# An antibody Fv against a Streptomyces acyl carrier protein

The target was an acyl carrier protein from Streptomyces, one of the small proteins that ferry growing acyl chains between enzymes.

Target sequence: MTSSAAPLTTTEGIQTWLRARVSHYVNIPVEQIRIDVRLTDYGMDSLAALTFSGEIEDEYGIEVPATMAWDHPTIVAISVLLRRRIDDAATAS

The site comprised the acidic end of one helix, the loop following it, and the C-terminal helix and tail. The binder was an antibody Fv.

Starting design: VH: QVHLEESGGGLVKPGGSLRLSCVASGFTFGVNIMSWIRQAPGKGLEWLSYINGDGSKTSNADSMKGRFTISRDNARSSLYLQVHSLRVEDTAVYYCARGRWDYEHKSNFLKHWGQGTLVTVSS VL: QSALTQPPSASGTPGQRVTISCSGSSSNIGGNVVHWYQQLPGTAPKLLIYSNNERPSGVPDRFSGSRSGTSASLAISGLRSEDEADYYCAAFDSSVGLGVFGTGTKVTVL

Predicted structure:
Amino acid sequence: MTSSAAPLTTTEGIQTWLRARVSHYVNIPVEQIRIDVRLTDYGMDSLAALTFSGEIEDEYGIEVPATMAWDHPTIVAISVLLRRRIDDAATAS
Amino acid sequence: QVHLEESGGGLVKPGGSLRLSCVASGFTFGVNIMSWIRQAPGKGLEWLSYINGDGSKTSNADSMKGRFTISRDNARSSLYLQVHSLRVEDTAVYYCARGRWDYEHKSNFLKHWGQGTLVTVSS
Amino acid sequence: QSALTQPPSASGTPGQRVTISCSGSSSNIGGNVVHWYQQLPGTAPKLLIYSNNERPSGVPDRFSGSRSGTSASLAISGLRSEDEADYYCAAFDSSVGLGVFGTGTKVTVL
């Protein structure tokens, strides 16, 4: 019997989830997705980036900026943004 | 793909108790603010309570008067409302709702709703 | 009383513009953004407008919202028969520590 699922709010958990979703959108094996490479270098276009952003919002229950893929172009940068917004939601009154 | 399904409603006598449940799927449940809302027949919406992602913070309407307790089990992707000392005026449809957090406005809005479970309090 | 005040009803003919007011106080609308929910007959509410004026995907642009002072407004332009529903505003209320809903407005399409 496994324990409760690891919190997806950890940096590692968020980055693991993001790598899996980027792998899906760019059709590259997840093992080859690095967190410090620009998403456009994997061939992610504007439509895929918009769909990816919506999936993030729906998965994590937070709003992300319309400019996310331009202002935060790597998985590591996106994970910093997400962690901050998830943590802020956790302290909501 | 997000789905919320409430259960546990039914007919109960005044003074009785129920546990309402909401099973969630299609999202990372443990990070989301969750809420209970009720609507008496022919009446408006009343926000009863919310609970943050890890369950460490809750907020409750005065109408609950310590008779209702919100809780969650993140391992089961489930939200609960334990209702005690029920009164006729507690007759309502009880909705589970998933919050969406807007960082810029520090505001929680209810993006996804279940279809509700009916609680009828009658002698 | 924690409720935001809305007119109990509003009506129009197809194609008309209908507005719904939502009146609050400094503890709610005066300091916090307003959200709007639509409840079609016999269904659960759904999000219509969030953070004063933002539309979720799938909500037509004929729905718009605004906030000024301690009041908010929802406008429905180009009224259609499918818009016949109950409409609720909502905002966080710092004195309660929780969101509060408006009293609700039934829109009738004549």
């Amino acid at each position: 019997m496994t324990s409760s699922a690891a919190p997806l709010t950890t940096t590692e958990g968020i980055q693991t989830w993001l790598r899996a979703r980027v792998s899906h959108y760019v059709n590259i094996p997840v093992e080859q997705i690095r967190i410090d490479v620009r998403l456009t270098d994997y061939g992610m276009d504007s439509l895929a980036a918009l769909t990816f952003s919506g999936e993030i919002e729906d998965e994590y229950g937070i709003e992300v900026p319309a400019t996310m893929a331009w202002d935060h172009p790597t998985i590591v940068a996106i994970s910093v943004l997400l962690r901050r917004r998830i943590d802020d939601a956790a302290t909501a009154s | 793909q997000v789905h919320l399904e409430e259960s546990g409603g039914g007919l109960v006598k005044p003074g009785g108790s129920l546990r309402l449940s909401c099973v969630a799927s299609g999202f990372t449940f443990g990070v989301n603010i969750m809420s209970w809302i009720r609507q008496a027949p022919g009446k408006g919406l009343e926000w009863l309570s919310y609970i943050n992602g890890d369950g460490s913070k809750t907020s409750n309407a005065d109408s609950m008067k310590g008779r209702f307790t919100i809780s969650r089990d993140n391992a089961r992707s489930s939200l609960y409302l334990q209702v005690h000392s029920l009164r006729v005026e507690d007759t309502a449809v009880y909705y589970c709702a998933r919050g969406r957090w807007d960082y810029e406005h520090k505001s929680n809005f209810l993006k996804h709703w279940g279809q509700g479970t009916l609680v009828t309090v009658s002698s | 009383q924690s409720a935001l005040t809305q007119p109990p009803s509003a009506s129009g003919t197809p194609g008309q513009r209908v507005t719904i007011s939502c009146s609050g106080s400094s503890s709610n609308i005066g300091g916090n953004v307003v959200h709007w929910y639509q409840q079609l007959p016999g269904t659960a509410p759904k999000l219509l407008i969030y953070s004063n004026n933002e539309r979720p995907s799938g909500v037509p642009d004929r729905f718009s919202g605004s906030r000024s002072g301690t009041s908010a407004s929802l406008a429905i332009s180009g009224l259609r028969s499918e818009d016949e529903a109950d409409y609720y505003c909502a905002a966080f209320d710092s004195s309660v520590g929780l969101g509060v809903f408006g009293t609700g407005t039934k829109v009738t399409v004549l």

All structures and effects on binding described here were computed predictions, presumably reasonable but not measured. Numbering runs sequentially along each chain; binder residues are marked heavy or light, and unmarked residues belong to the target. Each candidate was made from, and compared with, the best design so far, called the reference.

## Lysines facing the C-terminal helix

For predicted binding to the target, heavy K106->F was very harmful. This CDR-H3 lysine had formed a salt bridge with D88, and the candidate could not be placed reliably on the target. A phenyl ring offers a carboxylate neither charge nor a hydrogen bond, which may explain the loss.

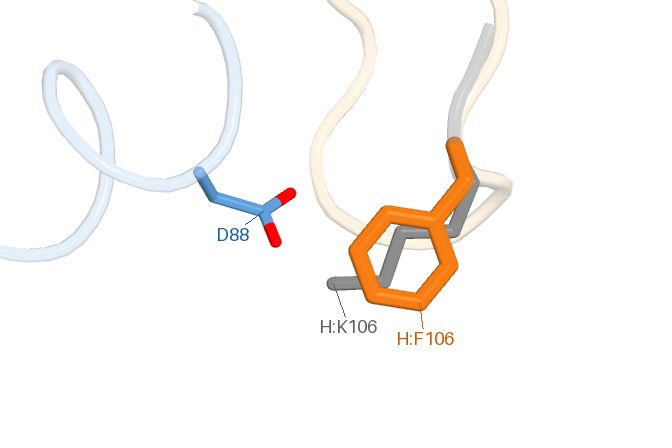
Heavy K106->F laid onto the earlier pose near target D88, with the old side chain gray, the new one orange and target residues blue. Here and below, any dashes link polar atoms that lie close in one sampled model; the text counts only contacts that most of the models share.

With heavy K57->H, the binder was predicted to hold the target far less firmly. The lysine, in CDR-H2, had hydrogen-bonded to the backbone of T91. The shorter histidine perhaps could not reach, although no dependable structure emerged to show it.

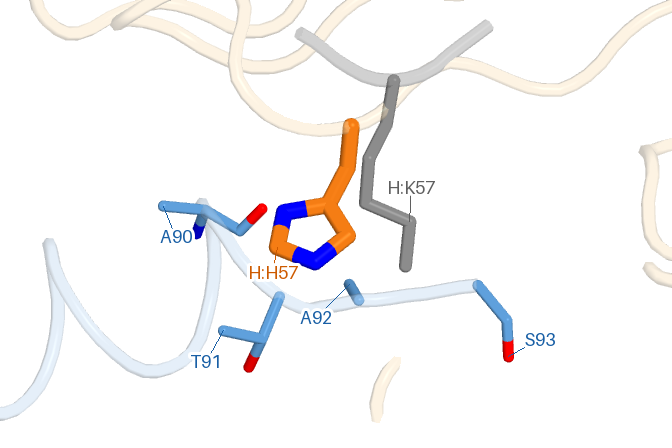
Heavy K57->H beside target A90, T91, A92 and S93.

## The acidic helix end

Relative to the reference, heavy G99->N, R100->N and W101->H together made a much poorer predicted binder. In CDR-H3, heavy G99 had only grazed G61, but heavy R100 had formed salt bridges with D58 and E63. Heavy W101 had paired its backbone with G61 and E63 while resting against D88, A89 and A92. The new binding mode was uncertain, and no single change could be blamed.

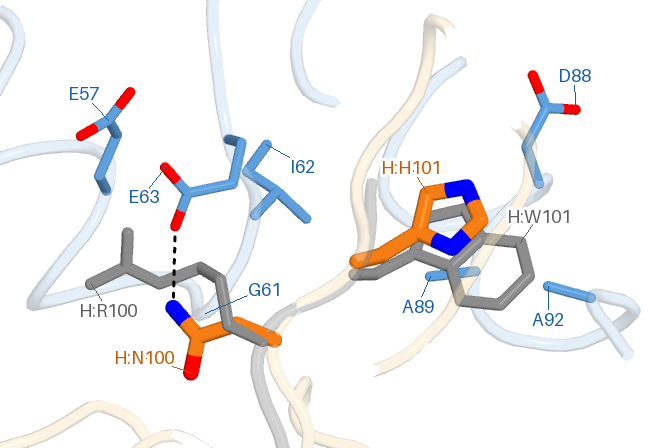
Heavy W101->H and R100->N among target E57, G61, I62, E63, D88, A89 and A92.

The computed outcome of heavy T28->P for engagement of the target was a large loss. This CDR-H1 threonine had hydrogen-bonded to E59 through both backbone and side chain. Proline has neither an amide hydrogen nor a hydroxyl, plausibly why no convincing complex formed in the prediction.

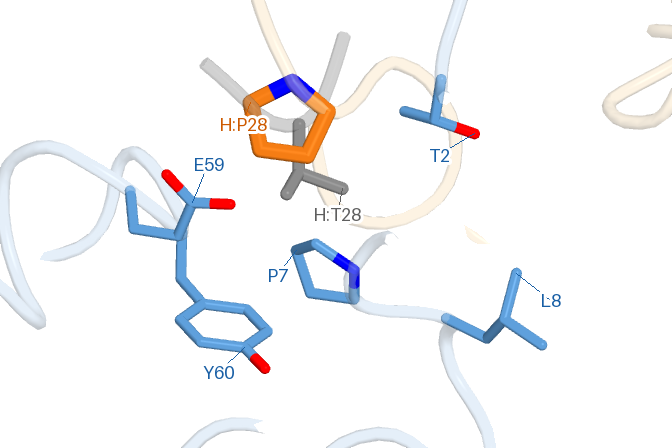
Heavy T28->P near target P7, L8, E59 and Y60.

When heavy F27->L was assessed, the candidate was predicted to bind far more strongly than the reference. The CDR-H1 phenylalanine had rested against E59, whereas leucine only brushed D58 and E59. Elsewhere, heavy V2 gained contact with D58 and heavy R100 a salt bridge with E57, so the smaller side chain may have let its surroundings settle against the helix. This candidate became the reference.

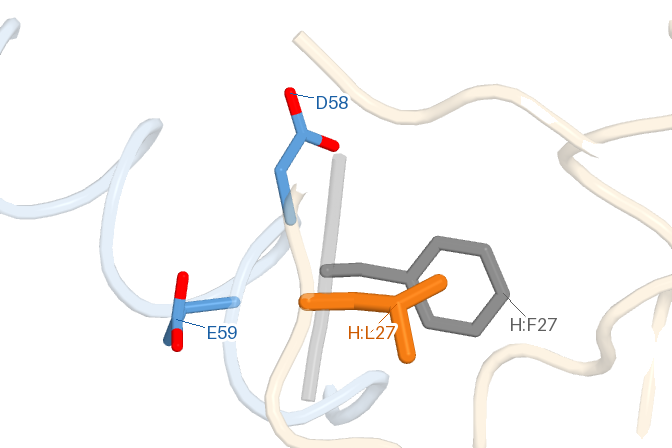
Heavy F27->L beside target D58 and E59.

## Around the loop bearing E63

For modelled binding, light Y50->T was severely harmful. This framework tyrosine had lain against E63 and hydrogen-bonded to it. Threonine keeps a hydroxyl but probably held it too far away, and the candidate's placement was unresolved.

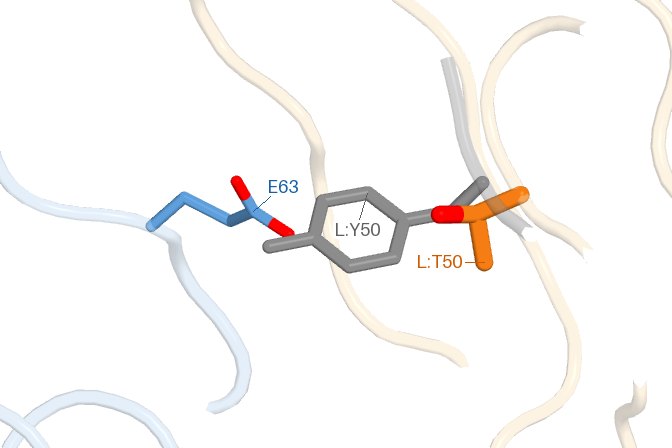
Light Y50->T beside target E63.

With heavy G99->A, heavy Y103->Q and light F92->T, the binder was expected to hold the target less firmly. Alanine grazed G61 as glycine had, glutamine kept the tyrosine's contact with D88 but not R85, and threonine gave up S93. Among other shifts, heavy N32 gained hydrogen bonds to the backbone of E59 and G61, while light Y50 lost its bond to E63. The losses apparently outweighed the gains, but the three effects could not be separated.

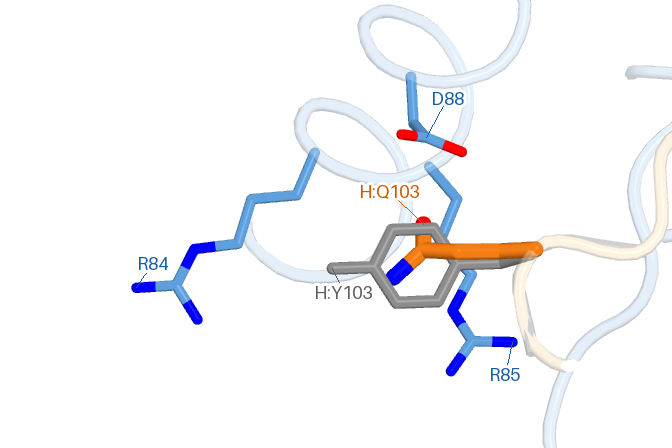
Heavy Y103->Q near target R84, R85 and D88.

Compared with the reference, heavy R100->K made a far poorer binder in the prediction. Arginine had stretched along the target loop, with salt bridges to E57, D58 and E63. Lysine kept the charge yet yielded no trustworthy complex, suggesting that shape or hydrogen-bond geometry mattered beyond charge.

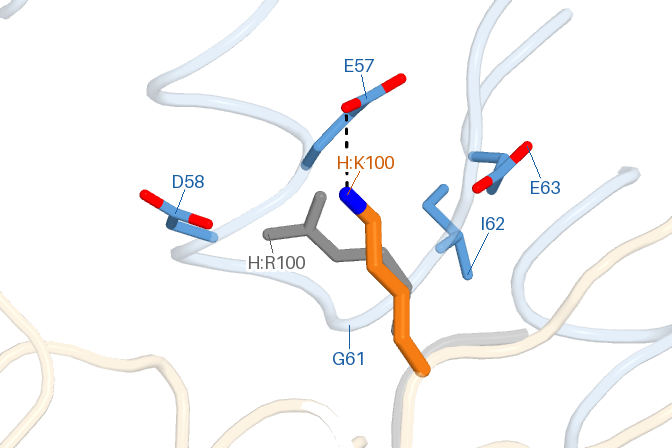
Heavy R100->K among target E57, D58, G61, I62 and E63.

## CDR-H1 beside E59

The predicted outcome of heavy L27->I was a large loss of engagement. Leucine's faint contacts with D58 and E59 did not explain this, and the candidate had no well-defined position on the target. Isoleucine branches closer to the backbone and may have distorted the loop.

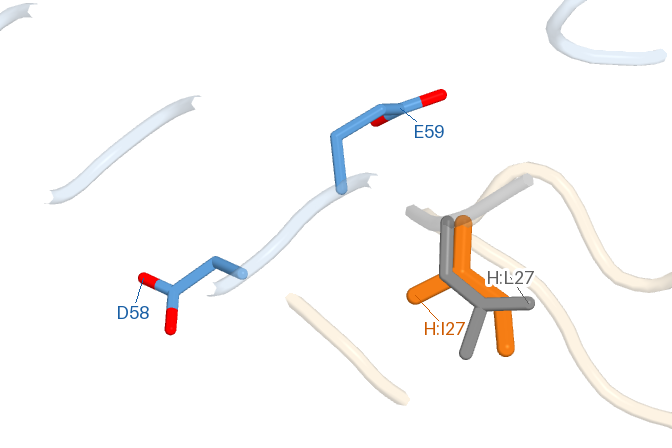
Heavy L27->I beside target D58 and E59.

Assessed for binding, the heavy T28->Y candidate was computed to bind much less strongly than the reference. Tyrosine reached P7 and L8, hydrogen-bonding to the backbone of L8, and kept the backbone pairing with E59. However, threonine's hydrogen bonds to the E59 side chain disappeared. The wider contact seemingly could not replace that close polar fit.

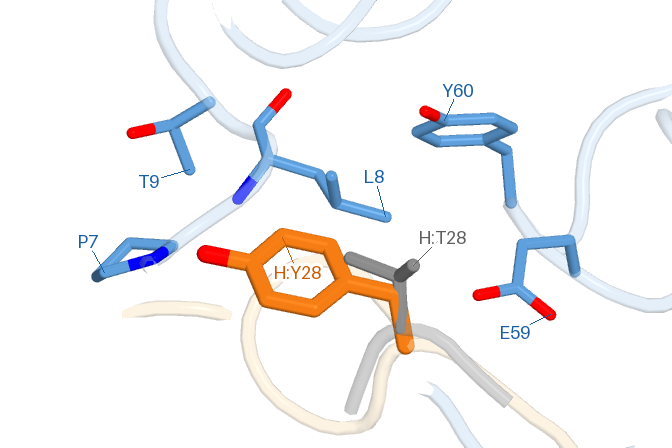
Heavy T28->Y among target P7, L8, T9, E59 and Y60.

## The C-terminal helix and tail

For predicted binding, heavy W101->K was highly detrimental. Tryptophan had covered D88, A89 and A92 and hydrogen-bonded to D88. Lysine could in principle pair with that aspartate, but no reliable arrangement was found. This partly nonpolar surface probably suited a broad ring better than a flexible charged chain.

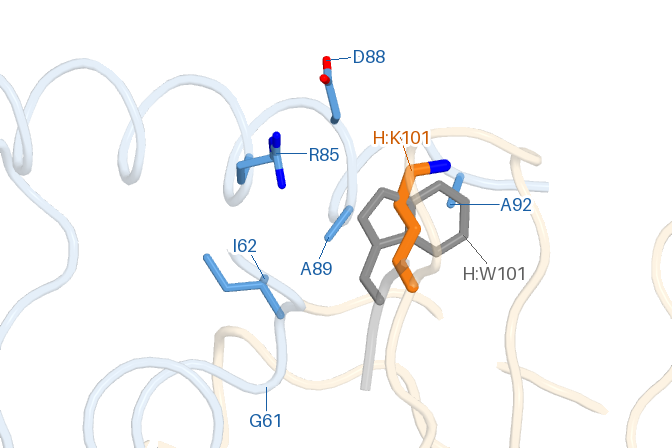
Heavy W101->K near target G61, I62, R85, D88, A89 and A92.

With light F92->L, the binder was predicted to hold the target about as firmly, and the reference stayed unchanged. The CDR-L3 phenylalanine had touched S93, while leucine made no lasting contact. That touch on the target's last residue therefore seemed to contribute little.

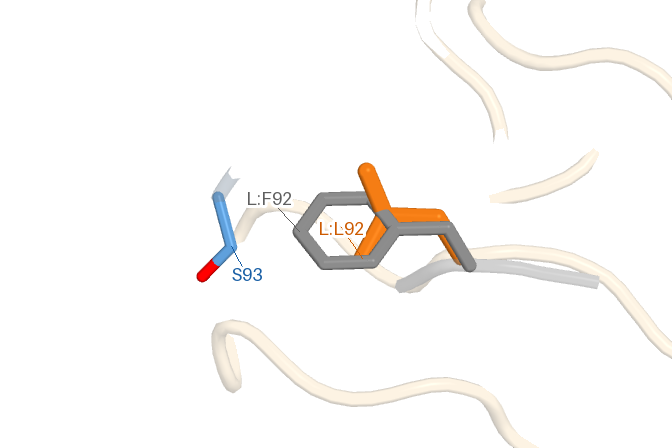
Light F92->L beside target S93.

## CDR-H1 along the helix end

Relative to the reference, heavy N32->L made a much weaker predicted binder. The asparagine had hydrogen-bonded to the backbone of Y60. Leucine is similar in size but cannot make that side-chain bond, a likely reason that the candidate's docking was uncertain.

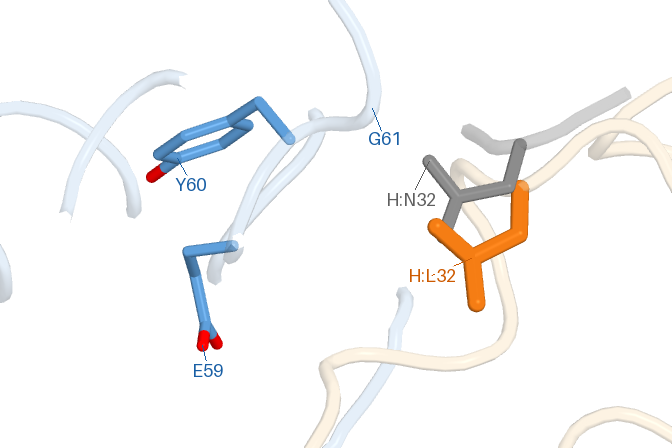
Heavy N32->L near target E59, Y60 and G61.

The outcome of heavy L27->Q for modelled engagement was a loss. Glutamine made fuller contact with E59 than leucine had, yet heavy V2 left D58 and the backbone of heavy T28 lost its hydrogen bonds to E59. Heavy position 27 thus appeared to matter mainly for how it arranged its neighbours.

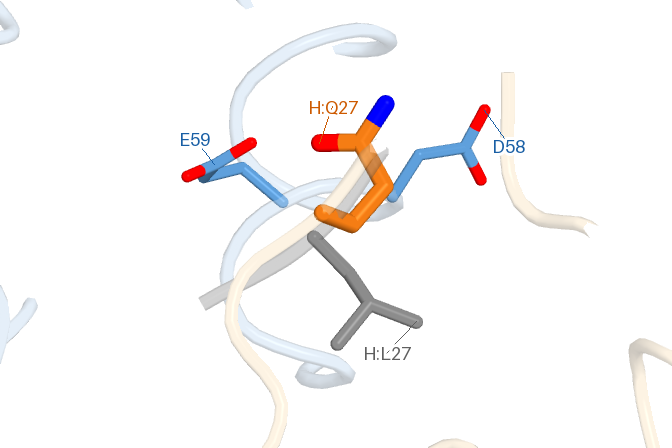
Heavy L27->Q beside target D58 and E59.

When heavy G26->R, G30->I and F109->M were assessed together, the candidate was expected to bind far less strongly. Heavy G26 had skimmed D58 and E59, heavy G30 had skimmed T9, and heavy F109 in CDR-H3 had rested against E63. Replacing glycines can strain a loop, but with three changes and no credible complex the cause remained open.

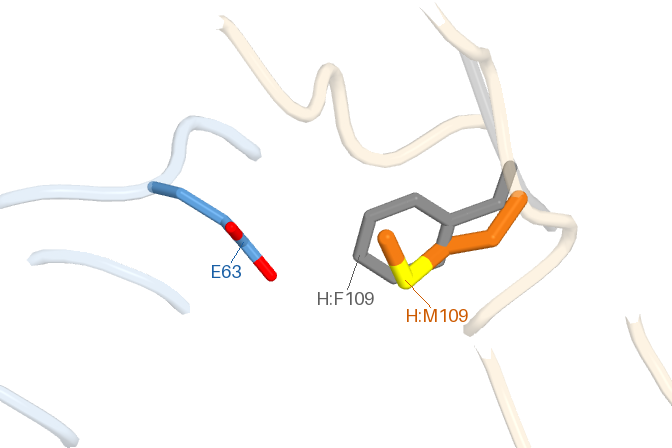
Heavy F109->M beside target E63.

## CDR-H3 between the two helices

For predicted binding to the target, heavy R100->N alone was beneficial. Asparagine surrendered arginine's salt bridges, but stayed against G61 and hydrogen-bonded to E63 and the backbone of E57. Meanwhile heavy K111 gained a salt bridge with D58, and heavy N32 a bond to the G61 backbone. The compact amide may have satisfied the loop while leaving room for another cation. This candidate became the reference, carrying a change that had earlier been part of a losing trio.

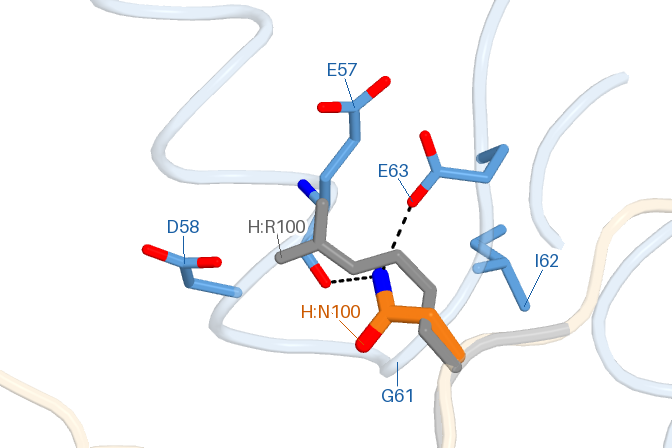
Heavy R100->N among target E57, D58, G61, I62 and E63.

With heavy W101->Y, Y103->P and K106->H, the binder was predicted to hold the target more firmly. The new tyrosine preserved tryptophan's backbone pairing and its cover of D88, A89 and A92, losing the hydrogen bond to D88 but adding contact with I62. Proline lay against E63 and R85, where heavy Y103 had met R85 and D88. Histidine exchanged lysine's salt bridge with D88 for hydrogen bonds to T91 and contact with A92, a polar role unavailable to phenylalanine. No one change could take the credit, and all three were kept.

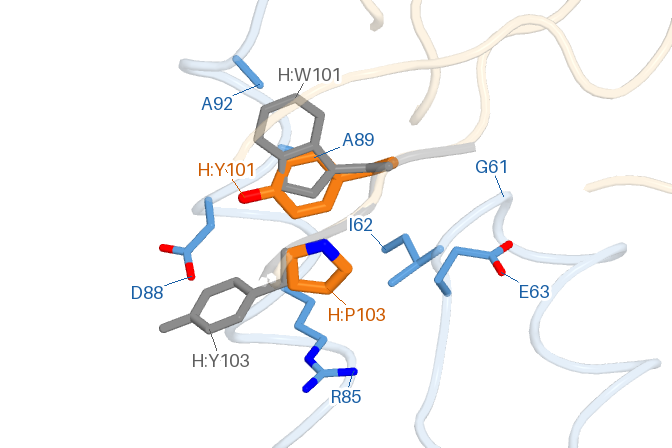
Heavy W101->Y and Y103->P among target G61, I62, E63, R85, D88, A89 and A92.

## The whole interface

The best design carried heavy F27->L, R100->N, W101->Y, Y103->P and K106->H. It was predicted to bind far better than the starting design, with a confidently modelled interface.

Final design: VH: QVHLEESGGGLVKPGGSLRLSCVASGLTFGVNIMSWIRQAPGKGLEWLSYINGDGSKTSNADSMKGRFTISRDNARSSLYLQVHSLRVEDTAVYYCARGNYDPEHHSNFLKHWGQGTLVTVSS VL: QSALTQPPSASGTPGQRVTISCSGSSSNIGGNVVHWYQQLPGTAPKLLIYSNNERPSGVPDRFSGSRSGTSASLAISGLRSEDEADYYCAAFDSSVGLGVFGTGTKVTVL

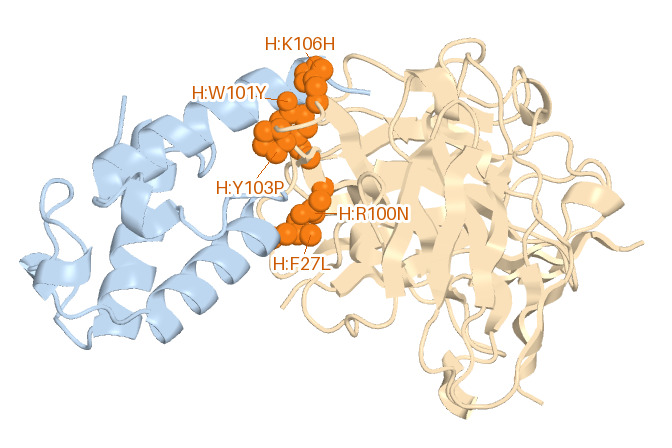
The final complex, with the target pale blue, the binder pale orange and side chains that differ from the start as orange spheres.

At the acidic helix end, the predictions favored precise hydrogen bonding: threonine at heavy 28 for E59, and asparagine at heavy 32 for the backbone of Y60 and G61. Leucine was the best residue tried at heavy 27, apparently as a support for its neighbours. Around E63 they favored a short amide at heavy 100 and a long-reaching tyrosine at light 50. In the final model, heavy K111 supplied the countercharge to E57, D58 and E63, while heavy R98 bonded to the backbone of D58 and E59.

Toward the C-terminal helix, they favored a large aromatic ring at heavy 101, with its backbone paired to G61 and E63, and side chains able to hydrogen-bond at heavy 106. Proline at heavy 103 was favored as part of a combination, lysine was preferred to histidine at heavy 57, and light 92 tolerated leucine.

The predictions argued against proline or a bulky ring at heavy 28, nonpolar replacements at heavy 32 and 106, and lysine at heavy 100 or 101 despite the target's acidity. Swaps that looked conservative could be very costly, and side-chain shape appeared a better guide than charge or breadth of contact.